Engineer: The target is a heavy-metal-associated domain-containing protein from Gammaproteobacteria: MLTLKITDMTCNHCFGLINRAIKELDADAVVTADLTSRSINVQSSQSQDEILDALEEIGYPAKPESTCCSVDRSSKSQNTAN

The starting antibody Fv is: VH: QVQLQESGPGLVKPSETLSLTCTVSGGSKRESSRRKGWIRQPPGKGLEWIGSIYGRRSTNYNPSLKSRVTISVDTSKNQFSLKMNSMTAADTAVYYCARGQKQKPPPPGQLYSKLFGYWGQGTLVTVSS VL: QSALTQPPSVSGAPGQRVAISCTGSSANIGAGYAVHWYQQLPRTAPKLLIYGSSNRPSGVPDRFSGSQSGTSASLVITGLQPEDEADYFCQSEDNIERALVFGTGTKVTVL

This is the structural model for those sequences.
Amino acid sequence: MLTLKITDMTCNHCFGLINRAIKELDADAVVTADLTSRSINVQSSQSQDEILDALEEIGYPAKPESTCCSVDRSSKSQNTAN
Amino acid sequence: QVQLQESGPGLVKPSETLSLTCTVSGGSKRESSRRKGWIRQPPGKGLEWIGSIYGRRSTNYNPSLKSRVTISVDTSKNQFSLKMNSMTAADTAVYYCARGQKQKPPPPGQLYSKLFGYWGQGTLVTVSS
Amino acid sequence: QSALTQPPSVSGAPGQRVAISCTGSSANIGAGYAVHWYQQLPRTAPKLLIYGSSNRPSGVPDRFSGSQSGTSASLVITGLQPEDEADYFCQSEDNIERALVFGTGTKVTVL
Repeated sequence: MLTLKITDMTCNHCFGLINRAIKELDADAVVTADLTSRSINVQSSQSQDEILDALEEIGYPAKPESTCCSVDRSSKSQNTAN
Repeated sequence: QVQLQESGPGLVKPSETLSLTCTVSGGSKRESSRRKGWIRQPPGKGLEWIGSIYGRRSTNYNPSLKSRVTISVDTSKNQFSLKMNSMTAADTAVYYCARGQKQKPPPPGQLYSKLFGYWGQGTLVTVSS
Repeated sequence: QSALTQPPSVSGAPGQRVAISCTGSSANIGAGYAVHWYQQLPRTAPKLLIYGSSNRPSGVPDRFSGSQSGTSASLVITGLQPEDEADYFCQSEDNIERALVFGTGTKVTVL
């Protein structure tokens, strides 16, 4: 599950375009939006960078958001890196 | 900075298969995810879209050519290729490779449509015995 | 053979205004798909001139403008210059053919 901030996603029309672009990249992707936070959750077999590039191409640049206790919390994982 | 270069034969015999390669230089870190395509132009005539590839495997082809066209990507070489079977004299044309460009979001009531912002210089392919 | 229809040629004197129409159908322009324009100078590759109906890429002079309404689009060149003599192609998508479609092309001649 990938969470992306899309500052320019202000309405359902914007989300419709975003969803279409991701589905063209991965027809099996599942995309949900929160217009209040201007964020999306993406479930896809495509990499984060591929999704970010697709959104940039259509004019909706996105940034990854840290999810609590996820990859950004890898310092705890380093304690177990044996 | 993004530059595209077609490579392949200038002459193809009738019924044979055309193979063209496009090399992308100066591309982004994620060049493999950029939309890529092939377009052709018979001498003195208009442009005809052949097909596109988006990401690694999302292909879309001109319905009139679909049965004999394959577009593929070699991400390790920043290349993408066109294969077109069963060439005839009617396929004589300049062949362009091309790559997408970022767009502004369309206003309400309009849908974005795919485009090509970067083009190779083209390579003439003549189909002749 | 889906193509967007353009006049075969238009002409104008330097400084004049010329307009190029691009006519589609309810399957493409009429469905809301944005129209793009390409300029092809003699013996060169096409160059993106206008995208998303009316946006100019960096480096394109503001004497080039585009619009789109209904099933049609238009490219307007004001202050026509000798270097504008070229072929111009519109392009959109078609949701029935599921294809990209180019216009038939227009030769602009500067008198």

How does it sit?

Analyst: Every structure and binding change here is a computational prediction, not an observation. Numbering runs sequentially along each chain. Heavy CDR-H1 and CDR-H2 face an acidic target helix carrying Asp49, Asp53 and Glu57. Heavy CDR-H3 stretches from target Gly59 and Tyr60 to a second helix bearing His13, Leu17, Arg20 and Glu24. Light Tyr33 and Glu93 meet target Arg20.

Engineer: What does phenylalanine in place of heavy Gly55 do?

Analyst: The modelled interaction gets much stronger. Glycine has no steady contact, whereas the ring lies against target Leu25, Glu50, Asp53 and Ala54. Burying that surface probably outweighs the lost salt bridge from heavy Arg35 to target Glu57. This becomes the parent sequence.

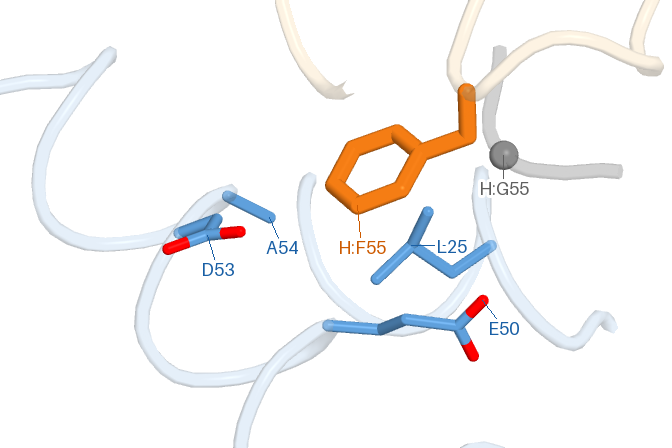
Phenylalanine replaces heavy Gly55 near target Leu25, Glu50, Asp53 and Ala54, with the old side chain gray, the new orange and target residues blue. Throughout, dashed lines are the polar contacts of just the one model drawn; the text follows the consensus of the predictions, so the two can differ.

Engineer: And lysine in place of heavy Pro105?

Analyst: It ranks about the same. Lysine keeps proline's contacts with target Gly59 and Tyr60 and adds a salt bridge to Asp8. However, heavy Pro106 and Pro107 lose backbone hydrogen bonds to target His13 while heavy Gln110 gains one, so the effects may cancel. The parent stays.

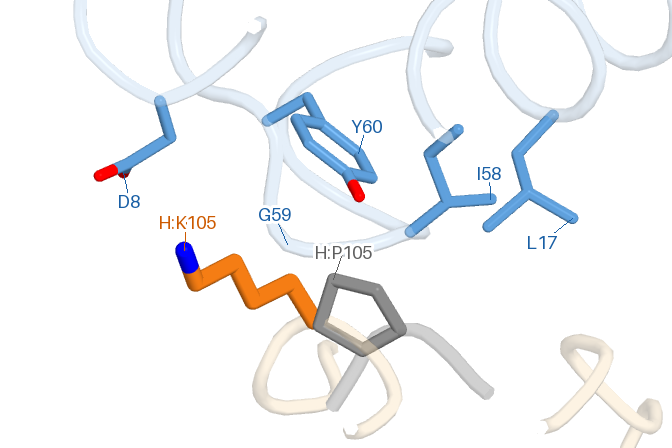
Lysine replaces heavy Pro105 near target Asp8, Gly59 and Tyr60.

Engineer: What about tyrosine in place of heavy Lys102?

Analyst: That is expected to reduce affinity sharply, so it is dropped. Lysine pairs with target Glu56, while tyrosine only rests against Gly59. A neutral ring seems a poor substitute for positive charge beside this acidic helix.

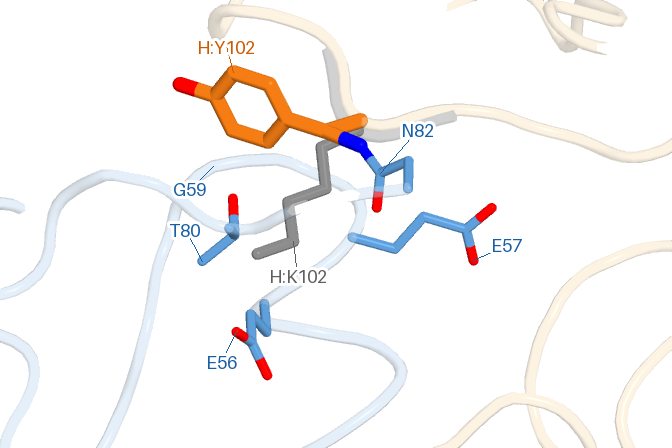
Tyrosine replaces heavy Lys102 near target Glu56 and Gly59.

Engineer: How does glutamine in place of heavy Tyr54 fare, with lysine in place of heavy Pro105?

Analyst: The pair ranks higher and is carried forward. Glutamine gives up tyrosine's contact with target Glu24 but keeps the hydrogen bond to Glu57, and lysine again reaches Asp8. Since lysine alone is neutral, the gain presumably comes from glutamine or the combination.

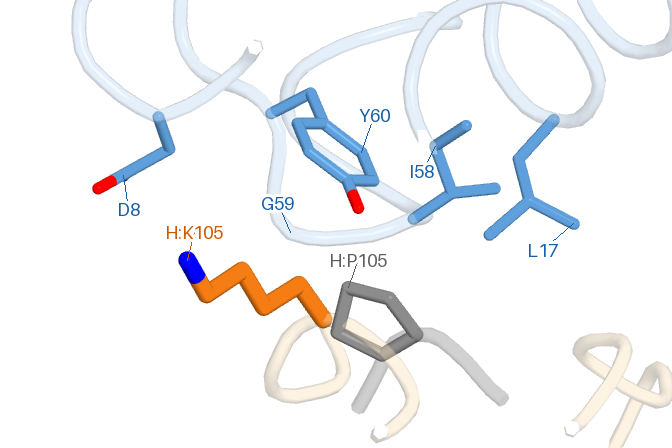
Lysine replaces heavy Pro105, one of this round's changes, near target Asp8, Gly59 and Tyr60.

Engineer: Next, alanine in place of heavy Ser33 and glycine in place of heavy Phe55?

Analyst: This is superior by the score and becomes the parent. Alanine loses serine's hydrogen bond to target Asp53 but sits against Glu50 and Asp53, while glycine surrenders the ring's packing. Heavy Arg30 switches its salt bridge from target Asp53 to Glu56, and heavy Arg34 settles against Asp53. The smaller residues may let CDR-H1 fit better, though neither can be credited separately.

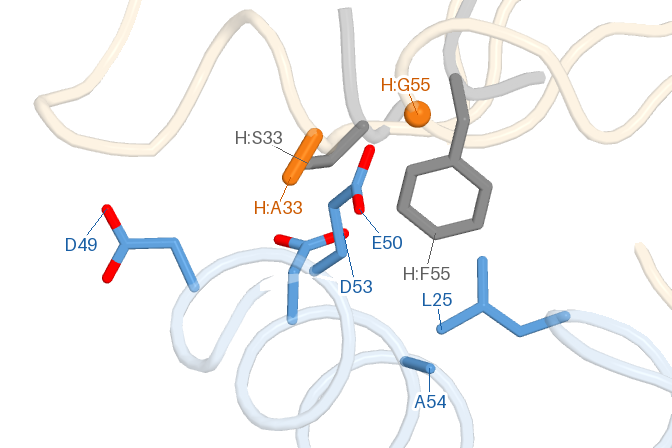
Alanine replaces heavy Ser33 and glycine replaces heavy Phe55 near target Leu25, Glu50 and Asp53.

Engineer: What happens with proline in place of heavy Lys105?

Analyst: The modelled interaction gets much weaker, so lysine stays. Proline still touches target Gly59 and Tyr60, but the Asp8 salt bridge goes, as does heavy Gln110's bond to target His13. Given the earlier neutral swap, lysine's value apparently depends on the surrounding sequence.

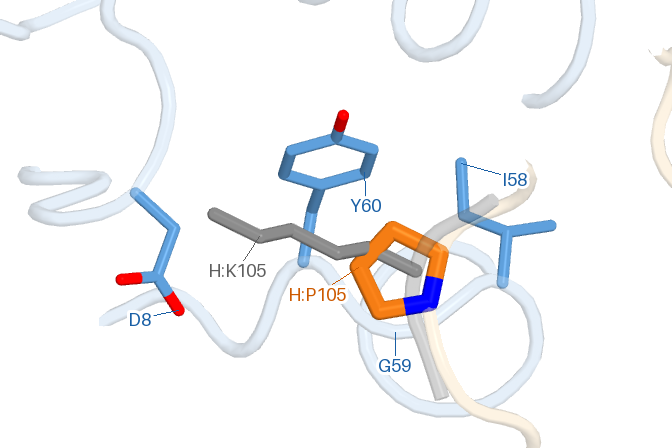
Proline replaces heavy Lys105 near target Asp8, Gly59 and Tyr60.

Engineer: And histidine in place of heavy Arg56?

Analyst: Predicted affinity is essentially unchanged, and the parent stands. Both residues bond to target Glu50 through their backbone. Histidine adds another hydrogen bond there, to no evident benefit.

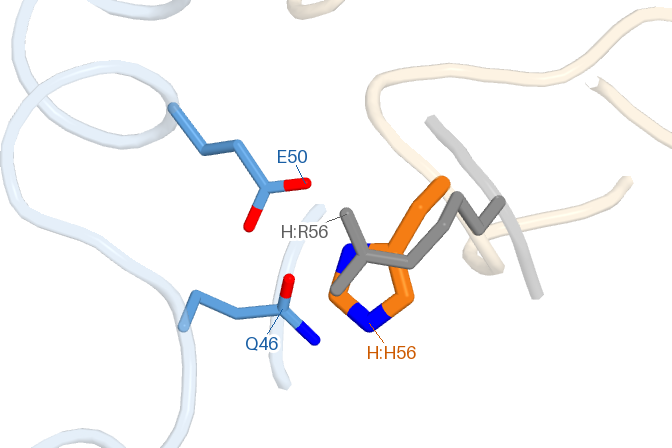
Histidine replaces heavy Arg56 near target Gln46 and Glu50.

Engineer: What about histidine in place of heavy Gln103, plus lysine in place of heavy Leu111?

Analyst: It ranks lower and is set aside. Histidine preserves the backbone bonds to target Glu57 and Gly59 and adds contact with Ile58. Residue 111 only grazes the target either way. Heavy Lys105 loses its salt bridge to target Asp8, a plausible cost that cannot be pinned on either change.

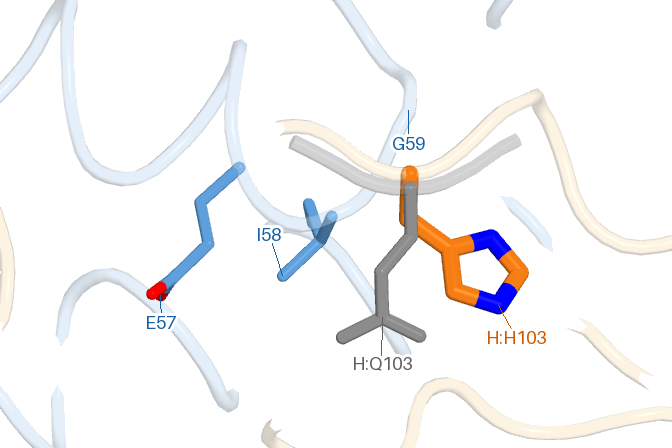
Histidine replaces heavy Gln103 near target Glu57, Ile58 and Gly59.

Engineer: Isoleucine in place of heavy Arg35, with phenylalanine in place of heavy Tyr112?

Analyst: This is expected to be a far weaker binder and is not kept. No reliable pose emerges, so only the old contacts offer clues. Arginine pairs with target Glu57, which isoleucine cannot do, and phenylalanine lacks the hydroxyl that tyrosine offers target Ala21 and Glu24.

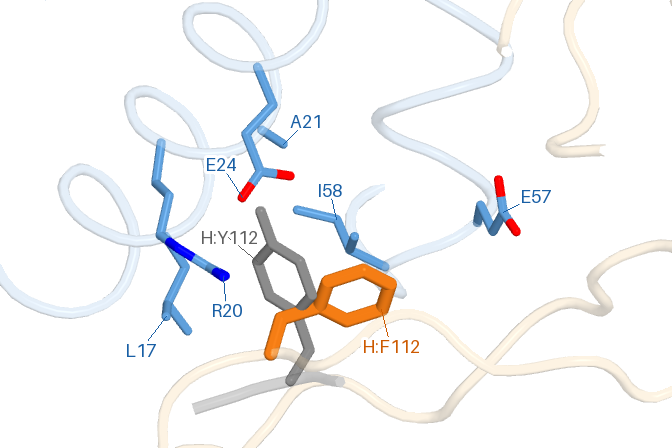
Phenylalanine replaces heavy Tyr112 near target Leu17, Arg20, Ala21 and Glu24.

Engineer: How about tyrosine in place of heavy Gly55 and proline in place of heavy Arg57?

Analyst: The result is far inferior by the score, so the parent holds. Tyrosine covers target Leu25, Glu50 and Asp53, while proline loses arginine's faint contact with Ser45 and Gln46. The pose shifts, and heavy Arg30 returns from target Glu56 to Asp53. A ring helped here earlier, so either proline's rigidity or the altered surroundings may be responsible.

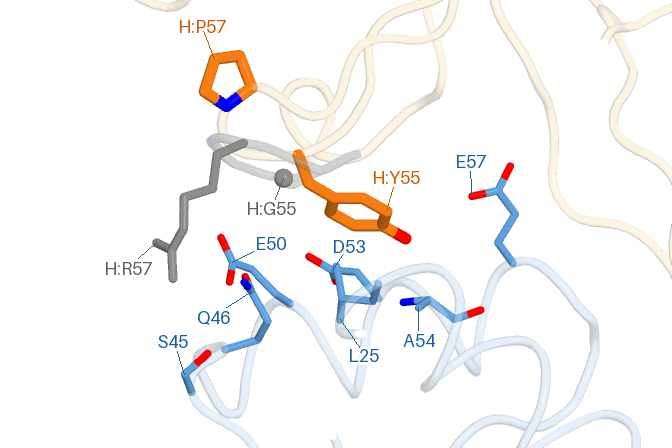
Tyrosine replaces heavy Gly55 and proline replaces heavy Arg57 near target Leu25, Gln46, Glu50 and Asp53.

Engineer: Tryptophan in place of heavy Arg56, and glycine in place of heavy Ser58?

Analyst: They rank much lower and are discarded. The variant has no dependable placement. In the parent, arginine's backbone bonds to target Glu50, and serine bonds to the backbone of Glu24 and Leu25. Losing that hydroxyl or adding tryptophan's bulk could unsettle the loop.

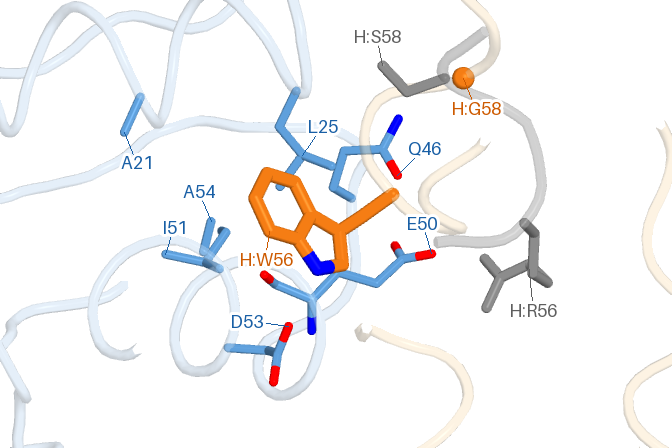
Tryptophan replaces heavy Arg56 and glycine replaces heavy Ser58, overlaid on the parent's pose near target Leu25 and Glu50.

Engineer: What does arginine in place of heavy Gly55 do?

Analyst: Expected affinity falls steeply, so glycine remains. Glycine just brushes target Glu50, and arginine yields no trustworthy pose, leaving the cause unclear. Nearby acidic residues evidently do not guarantee that added positive charge helps.

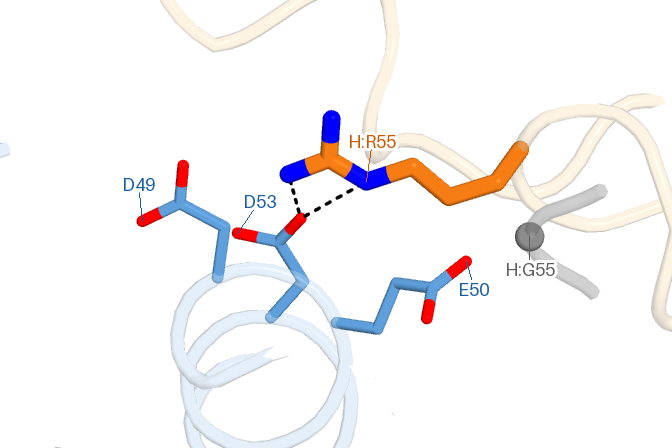
Arginine replaces heavy Gly55 near target Asp49, Glu50 and Asp53.

Engineer: And serine in place of heavy Arg56?

Analyst: The modelled interaction holds level, and the parent is unchanged. The backbone bond to target Glu50 survives, as with histidine, suggesting that the main chain does the work here.

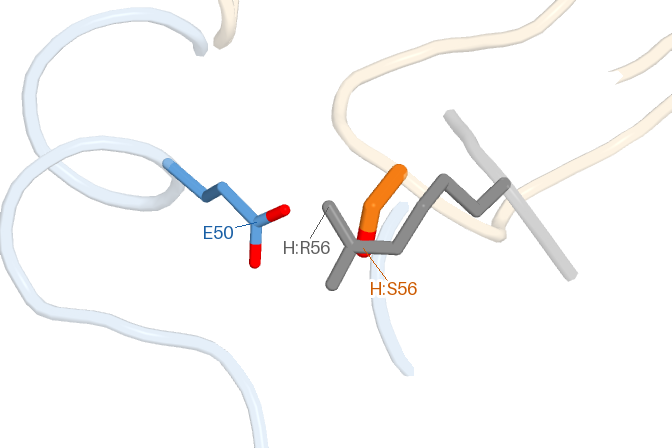
Serine replaces heavy Arg56 near target Glu50.

Engineer: What about phenylalanine in place of heavy Tyr112, with asparagine in place of light Tyr33?

Analyst: It roughly ties with the parent, which stays. Phenylalanine loses tyrosine's hydrogen bonds but lies against target Glu57 and Ile58. Asparagine hardly reaches target Arg20, though light Asn95 gains a bond to it. The hydroxyl thus seems dispensable here, pointing tentatively to heavy Arg35 as the costly loss in the earlier phenylalanine round.

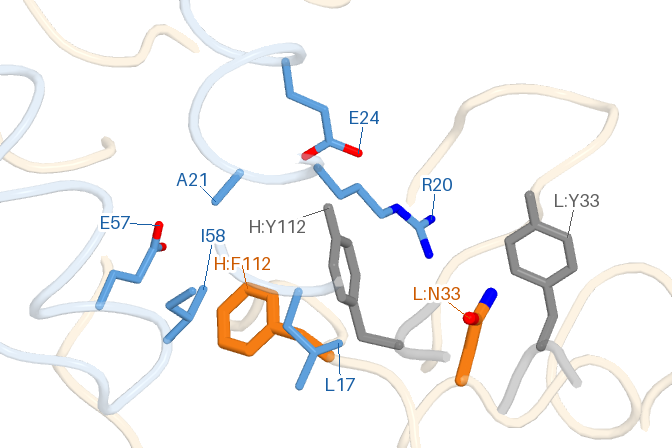
Phenylalanine replaces heavy Tyr112 and asparagine replaces light Tyr33 near target Arg20, Glu57 and Ile58.

Engineer: Leucine in place of heavy Gln110?

Analyst: A much weaker binder is expected, so glutamine is retained. Its backbone bond to target His13 disappears, and leucine merely skims His13 and Leu17. Heavy Lys105 also loses target Asp8, suggesting a disturbance across CDR-H3.

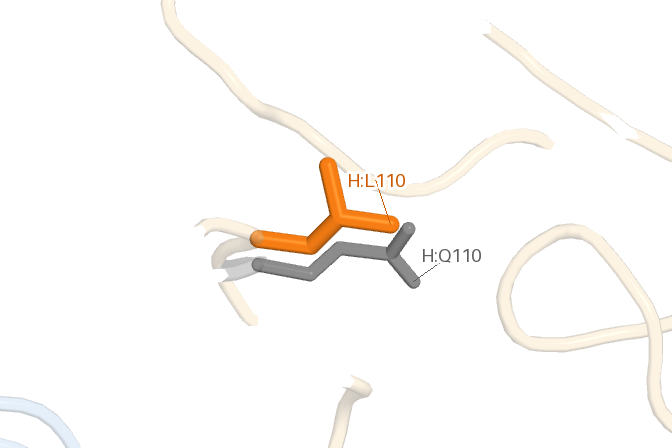
Leucine replaces heavy Gln110, with no target residue close enough to be drawn.

Engineer: And asparagine in place of heavy Tyr112, with serine in place of heavy Lys114?

Analyst: This ranks far lower and is not adopted. No credible pose is found. The changes remove both a ring nestled among target Leu17, Arg20, Ala21 and Ile58 and lysine's salt bridge to Glu24, and either loss could matter.

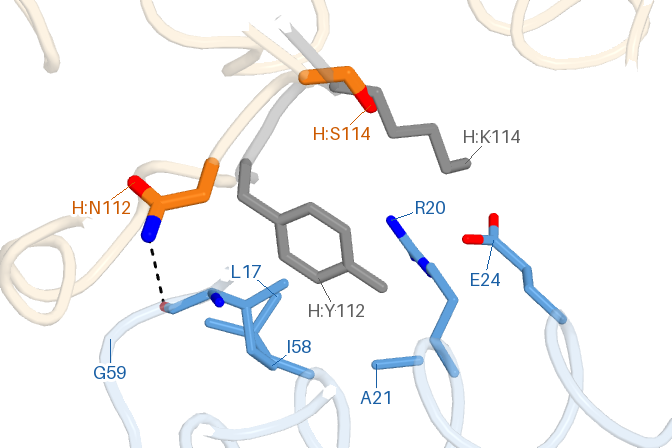
Asparagine replaces heavy Tyr112 and serine replaces heavy Lys114 near target Leu17, Arg20, Glu24 and Ile58.

Engineer: Which design is best overall?

Analyst: The parent from round five ranks far above the start, with a confidently predicted interface. Its heavy chain carries alanine in place of Ser33, glutamine in place of Tyr54 and lysine in place of Pro105.

Its sequence is: VH: QVQLQESGPGLVKPSETLSLTCTVSGGSKRESARRKGWIRQPPGKGLEWIGSIQGRRSTNYNPSLKSRVTISVDTSKNQFSLKMNSMTAADTAVYYCARGQKQKKPPPGQLYSKLFGYWGQGTLVTVSS VL: QSALTQPPSVSGAPGQRVAISCTGSSANIGAGYAVHWYQQLPRTAPKLLIYGSSNRPSGVPDRFSGSQSGTSASLVITGLQPEDEADYFCQSEDNIERALVFGTGTKVTVL

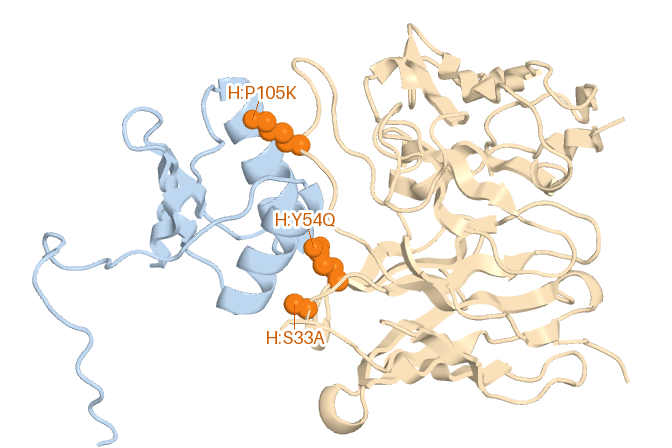
The whole final complex shows the target in pale blue, the binder in pale orange and side chains differing from the start as orange spheres.

Engineer: What does this target want from a binder?

Analyst: The predictions favor well-placed positive charges: heavy Arg30, Arg34, Arg35 and Lys102 along target Asp53, Glu56 and Glu57, heavy Lys105 at target Asp8, and probably heavy Lys114 at target Glu24. They also favor an aromatic ring at heavy 112, between the target's helices, and retaining heavy Gln110 and probably Ser58 for their hydrogen bonds.

Small residues at heavy 33 and 55 work together, although phenylalanine at 55 suits the starting sequence. Heavy 56 accepts arginine, histidine or serine. Avoid arginine at heavy 55, tyrosine at 102, leucine at 110 and, in this design, proline at 105. Proline at heavy 57 and tryptophan at 56 are suspect too, though each appears only alongside another change.